The target is a hemerythrin-like domain-containing protein from Telmatospirillum.

Target sequence: MAGVSDTEDGVELSEEVMDGEHAAQIRLLESFERGLLENRNKDELVIVLDRLVEFTNLHFMSEEILMQQRAYPGVGVHVKEHDSLLEQVRKIQTVFNDGDQTMTVEELKTLRAWLVDHIKTKDQAFVSFLQKVRMEEV

Starting minibinder sequence: MSRKFKLLKEFPIKEGESVSVELDDDGDIDPESDEIVEARIVARVGDKEYSAKRKFTAKQAVHAAEILKEILKQQ

All structures and outcomes here come from computation, not experiment.

Q: Binder Tyr50 rests against target Gln68 and Gln69. Does p.Tyr50Asn give better predicted affinity than the starting design has?

A: No, poorer predicted affinity. The mutant cannot be placed reliably on the target. Asparagine probably lacks the broad surface that the ring offers the glutamines. The starting sequence remains the working design.

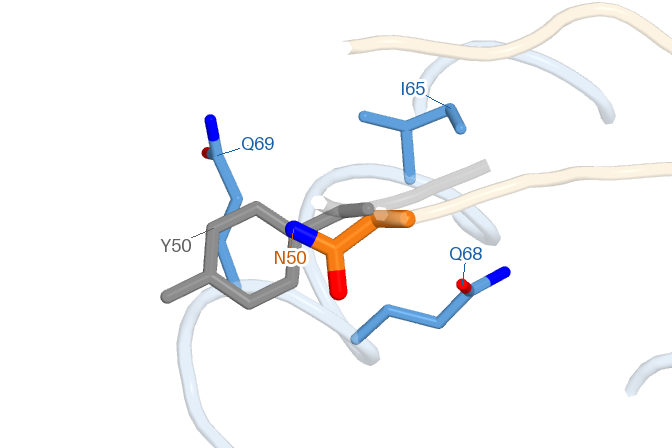
Binder p.Tyr50Asn, with the old side chain in gray, the new in orange, and target Ile65, Gln68 and Gln69 in blue. Throughout, dashed lines are the polar contacts of just the one model drawn; some don't hold up in repeat predictions, and the text doesn't count them.

Q: Binder Arg54 lies against target Met61 and forms salt bridges with Glu64 and Asp83, while binder Leu68 touches target Met61 and Ile65. Would you expect p.Arg54Thr + p.Leu68Ile to help engagement?

A: No, predicted engagement seems unaffected, and neither edit is kept. Thr54 hydrogen-bonds to target Asn57 and retains Met61, while Ile68 adds target Ser62. Binder Ala52 and Phe56 also reach that methionine. These gains may offset the lost salt bridges.

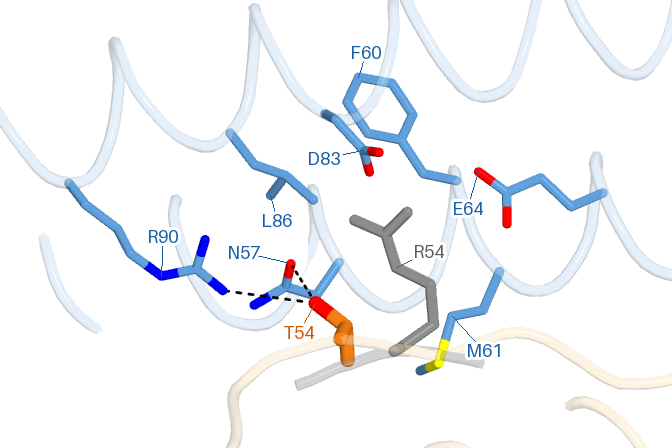
Binder p.Arg54Thr among target Asn57, Met61, Glu64 and Asp83.

Q: Binder Gly27 sits in a loop with no lasting target contact. May I ask whether p.Gly27Ile is bad news for binding?

A: No, it is predicted to be neither good nor bad. Isoleucine makes no lasting contact either, and the working design keeps glycine.

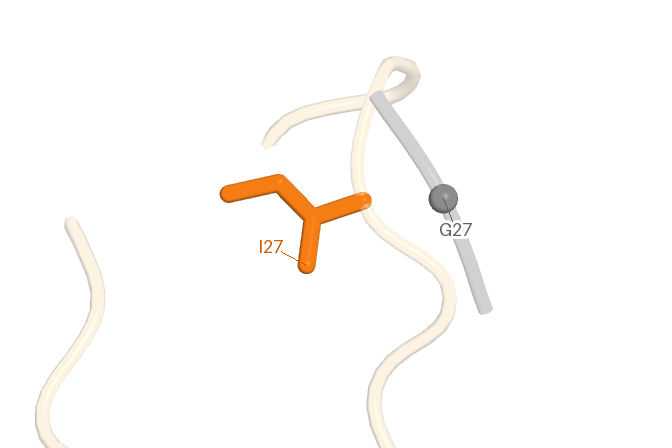
Binder p.Gly27Ile, with the old binder overlaid on the new pose and no target residue close enough to draw.

Q: Ala58 and Lys69, in the binder's helix, have no regular partners on the target. Does p.Ala58Gln + p.Lys69Ala give better affinity than the working design has?

A: No, about equal predicted affinity. The replacements find no partners either, which may be why so little changes. The pair is set aside.

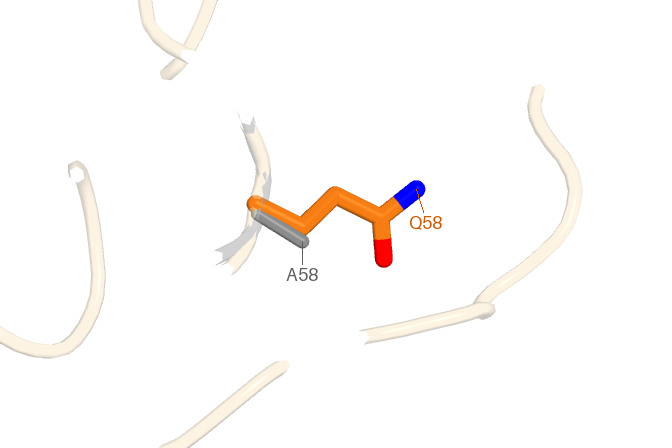
Binder p.Ala58Gln, with the old binder overlaid on the new pose and no target residue nearby.

Q: Ala43, on the binder's third strand, only grazes target Ile65. Would you expect p.Ala43Leu to help engagement?

A: Yes, it is predicted to help. Leu43 settles against target Ile65, probably filling a hydrophobic gap that a methyl group cannot span. Binder Glu17 now touches target Val11 and hydrogen-bonds to its backbone, and binder Ala52 meets target Met61. Binder Leu68 loses target Ile65, and binder Gln75 its hydrogen bond to target Gln69. The edit joins the working design.

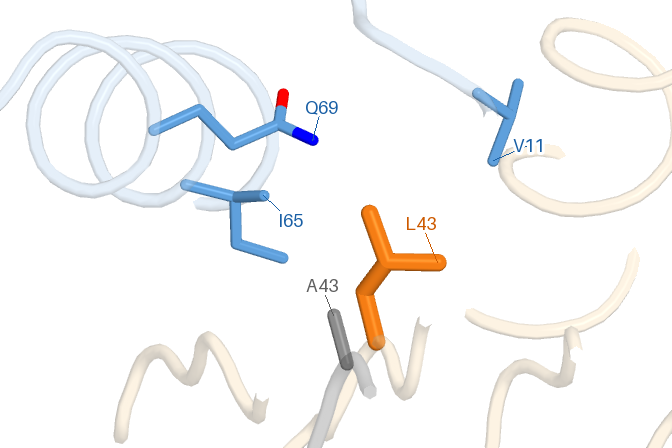
Binder p.Ala43Leu beside target Val11, Ile65 and Gln69.

Q: In the working design, neither Gln60 nor Lys69 of the binder's helix touches the target consistently. Is p.Gln60Lys + p.Lys69Ala bad news for binding?

A: No, the prediction is good news. Lys60 forms a salt bridge with target Asp50 and leans on Glu54, while Ala69 stays unengaged. A positive charge plausibly suits this acidic patch, although no mutant tests Lys60 alone. Both edits are carried forward.

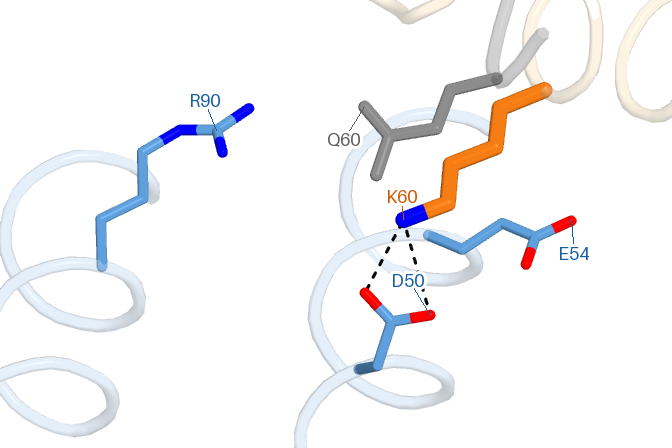
Binder p.Gln60Lys with target Asp50, Glu54 and Arg90.

Q: The binder's terminal Gln75 hydrogen-bonds to the backbone of target Glu12 and Ser14 and to the Ser14 side chain, and touches Val17. Does p.Gln75Leu give better affinity?

A: No, far poorer predicted affinity, so glutamine stays. No dependable bound arrangement emerges. Leucine's side chain cannot form hydrogen bonds, so the likely cause is the loss of a polar anchor on this target loop.

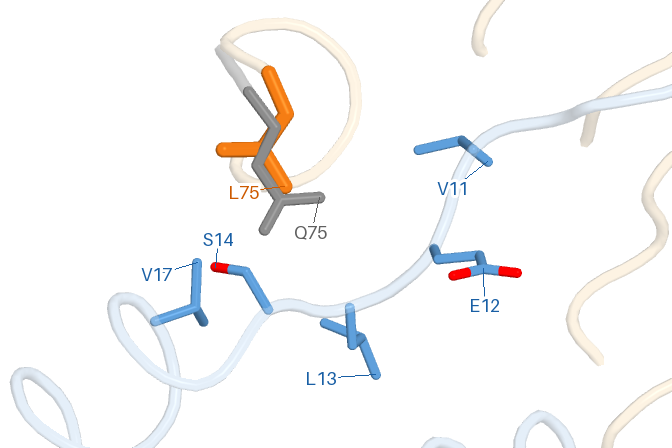
Binder p.Gln75Leu, overlaid on the earlier design's pose, with target Glu12, Leu13, Ser14 and Val17.

Q: Binder Gly27 still has no lasting target contact. With Leu43, Lys60 and Ala69 in place, would you expect p.Gly27Ile to help engagement?

A: Yes, this time it is predicted to help, and it is kept. Ile27 itself remains unengaged. Elsewhere, binder Arg54 gains packing against target Asn57, and binder Ala52 loses target Ile65. These contacts do not clearly explain the improvement.

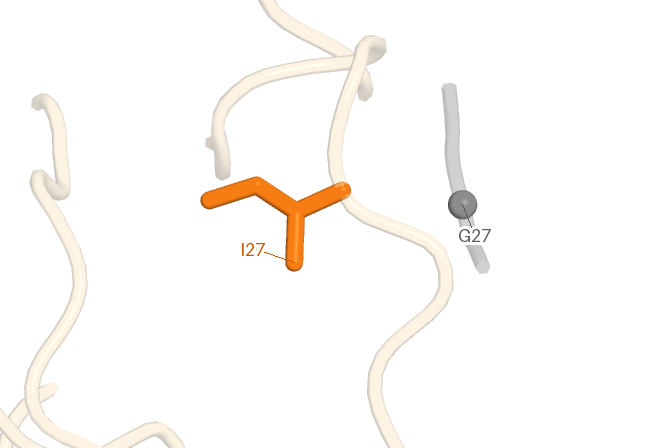
Binder p.Gly27Ile, with the old binder superposed on the new pose and no target residue in drawing range.

Q: Binder Arg54 hydrogen-bonds to target Asn57, lies along Asn57, Phe60 and Met61, and pairs with Glu64 and Asp83. The backbone of binder Lys55 hydrogen-bonds to target Asn57 and Arg90. Is p.Arg54Gly + p.Lys55Glu bad news for binding?

A: Yes, the prediction is very bad news, and both edits are dropped. Glu55 forms a salt bridge with target Arg90, but the backbone bonds vanish. Gly54 merely brushes target Met61, which binder Ala64 loses. Since the Thr54 mutant tolerates losing arginine's salt bridges, lost packing, lost hydrogen bonds or a floppier strand may matter more. Neither edit can be blamed alone.

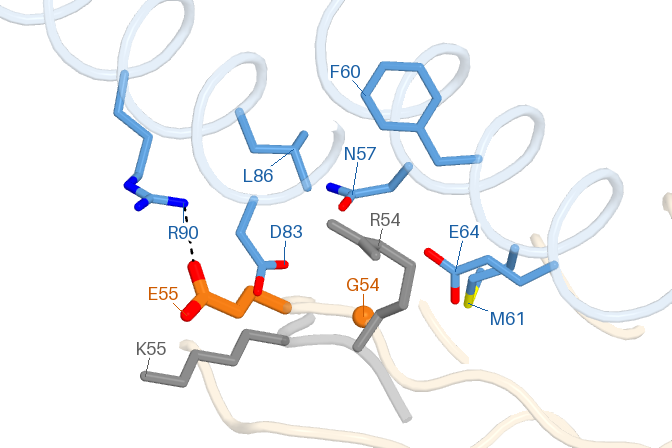
Binder p.Arg54Gly + p.Lys55Glu with target Asn57, Phe60, Met61, Glu64, Asp83 and Arg90.

Q: Binder Glu17 touches target Val11 and hydrogen-bonds to its backbone, and binder Phe56 rests on target Asn57. Does p.Glu17Leu + p.Phe56Leu give better affinity?

A: No, far poorer predicted affinity, and the working design stands. Each leucine keeps its predecessor's packing partner, but the hydrogen bond to target Val11 goes. Binder Arg54 and Lys55 lose their hydrogen bonds to target Asn57, and the arginine trades target Asp83 for Leu86 and the Phe60 backbone. This disturbed polar network may explain the drop, with either edit or both responsible.

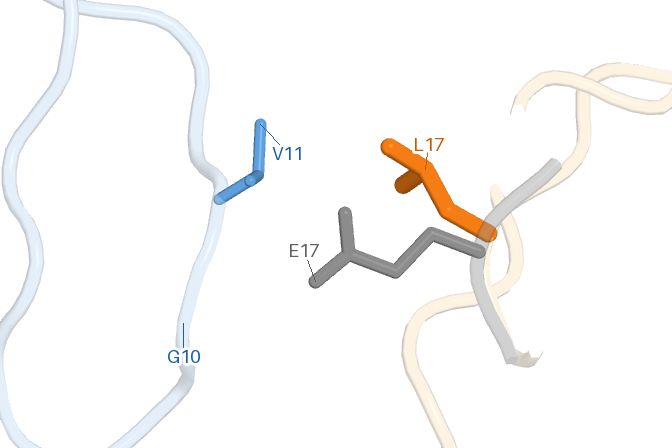
Binder p.Glu17Leu beside target Gly10 and Val11.

Q: Phe56, on the binder's fourth strand, lies against target Asn57. Would you expect p.Phe56Arg to help engagement?

A: No, it is predicted to hinder engagement severely, so phenylalanine stays. The mutant's placement is too uncertain to assign contacts. A flexible, charged side chain may fail to support this strand as the ring does.

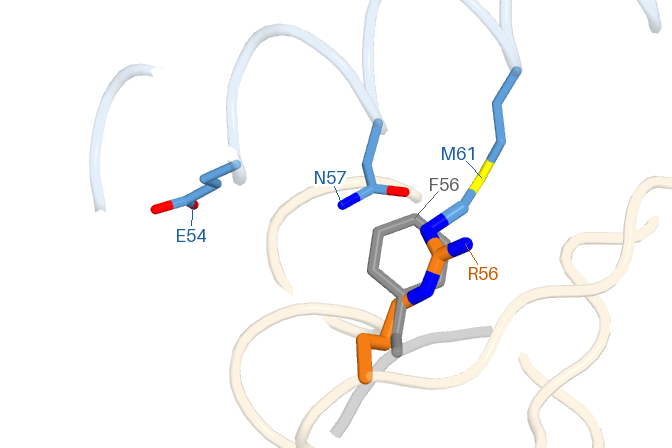
Binder p.Phe56Arg with target Glu54, Asn57 and Met61.

Q: Ile67, in the binder's helix, touches target Leu58. May I ask whether p.Ile67Trp is bad news for binding?

A: No, the prediction is good news, and the edit is kept. Trp67 retains target Leu58 and extends over Glu21, Met61 and Ser62, while binder Ala52 regains target Ile65. The broad ring's coverage apparently outweighs the losses: binder Arg54's packing against target Asn57, binder Lys55's bond to target Arg90, and binder Lys60's salt bridge with target Asp50.

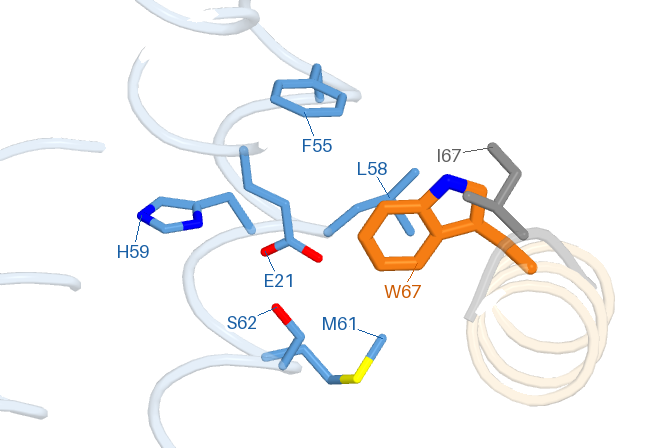
Binder p.Ile67Trp among target Glu21, Leu58, Met61 and Ser62.

Q: Asp24, on the binder's second strand, has no persistent target contact. Does p.Asp24Glu give better affinity?

A: No, about equal predicted affinity, and it is not adopted. Glutamate preserves the charge and likewise finds no partner. Binder Gln75 loses its packing against target Ser14, apparently at little cost.

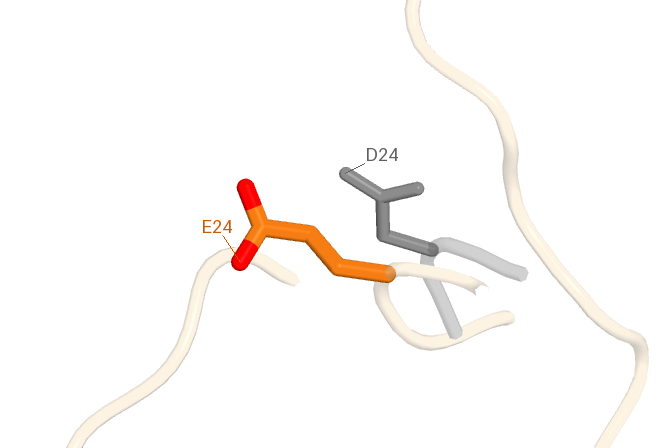
Binder p.Asp24Glu, with no target residue near enough to show.

Q: Binder Leu43 rests on target Ile65, and binder Trp67 covers target Glu21, Leu58, Met61 and Ser62. Would you expect p.Leu43Ser + p.Trp67Glu to help engagement?

A: No, it is predicted to hinder engagement greatly, and the pair is discarded. Ser43 only skims target Ile65 and Gln69, and Glu67 keeps just target Leu58. Binder Leu68 gains target Ser62, but binder Glu17 and Val45 lose target Val11 and Gly10, respectively. Smaller, polar side chains probably leave hydrophobic surface uncovered, though each edit's share is unknown.

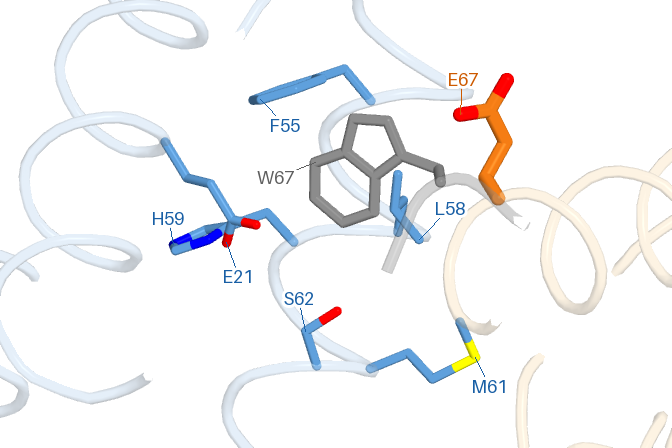
Binder p.Trp67Glu among target Glu21, Leu58, Met61 and Ser62.

Q: Ile71, in the binder's helix, sits against target Val17. Is p.Ile71Phe bad news for binding?

A: Yes, the prediction is bad news, so isoleucine stays. Phe71 still touches target Val17, but binder Gln75 loses its hydrogen bonds and packing with target Ser14. The bulkier ring may nudge the binder's tail away from that loop.

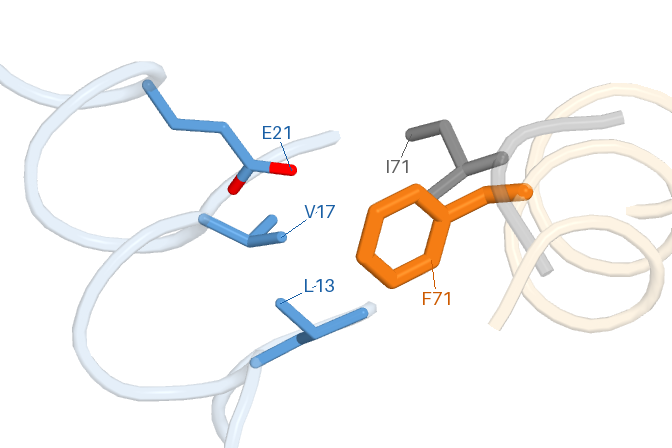
Binder p.Ile71Phe beside target Leu13, Val17 and Glu21.

Q: Binder Ile29 lies in a loop without a regular target partner. Does p.Ile29Leu give better affinity?

A: No, about equal predicted affinity. Leucine is chemically similar and equally unengaged, and it is not retained.

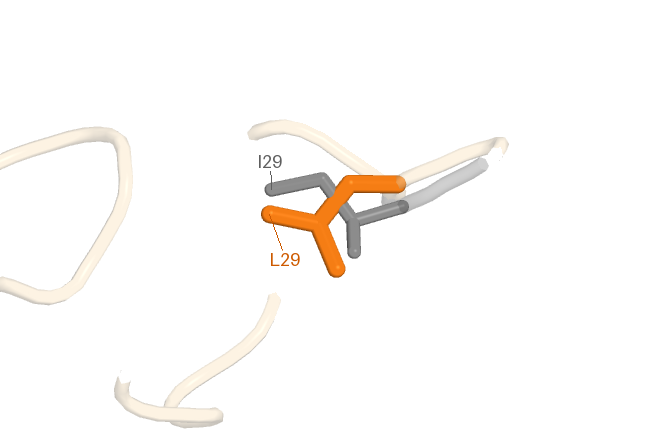
Binder p.Ile29Leu, with no target residue close enough to draw.

Q: Binder Glu15, also in a loop, makes no sustained target contact. Would you expect p.Glu15Pro to help engagement?

A: No, predicted engagement seems unaffected. Proline adds no contact, and the loop appears to tolerate its rigidity. The working design is unchanged.

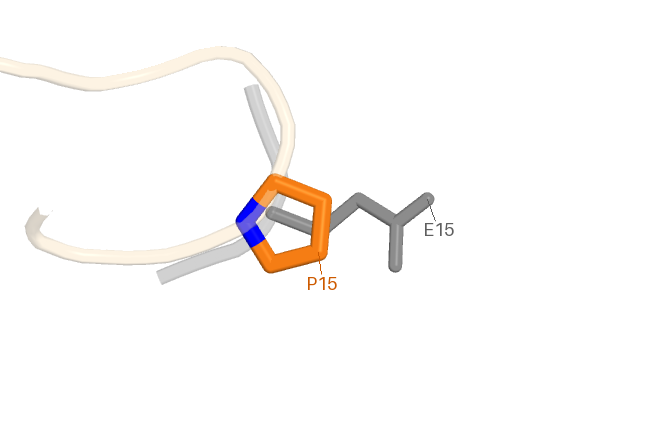
Binder p.Glu15Pro, with no target residue nearby.

The best design overall carries p.Gly27Ile + p.Ala43Leu + p.Gln60Lys + p.Ile67Trp + p.Lys69Ala. It is predicted to bind far better than the starting design, with a confidently modelled interface.

Final sequence: MSRKFKLLKEFPIKEGESVSVELDDDIDIDPESDEIVEARIVLRVGDKEYSAKRKFTAKKAVHAAEWLAEILKQQ

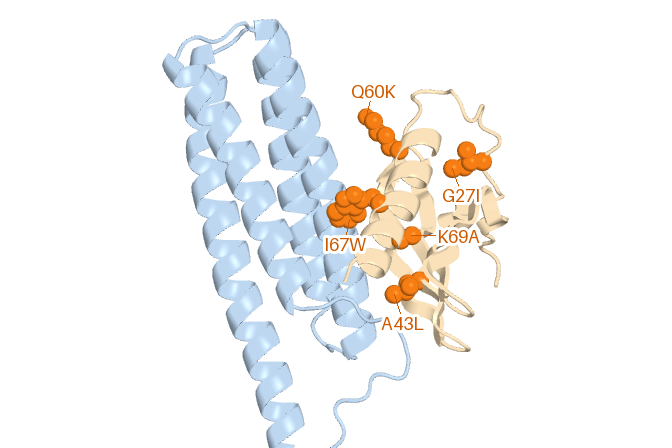
The whole final complex, with the target in pale blue, the binder in pale orange and side chains that differ from the start as orange spheres.

The predictions favor a binder that covers the target's helical patch of Leu58, Met61 and Ile65 with generous hydrophobic side chains: leucine at binder position 43 and tryptophan at 67, alongside Ile41, Ala52 and Leu68. They also favor aromatic rings on the fourth strand, with binder Tyr50 against target Gln68 and Gln69, and binder Phe56 against target Asn57.

Around that patch, they favor polar anchors. Binder Glu17 and Gln75 hydrogen-bond to the target loop from Val11 to Ser14, and the backbones of binder Ser51 and Lys55 hold target Gln68 and Asn57, respectively. Binder Lys60 ends up paired with target Glu54. Binder position 54 appears to need a side chain that reaches target Asn57 and Met61, as arginine does, and as threonine does in the mutant with Ile68.

They disfavor removing those anchors, replacing the main packing residues with small polar or charged ones, and enlarging binder Ile71 to phenylalanine. Edits away from the interface mostly change little, although p.Gly27Ile shows that an edit predicted to be neutral in one design can help in another.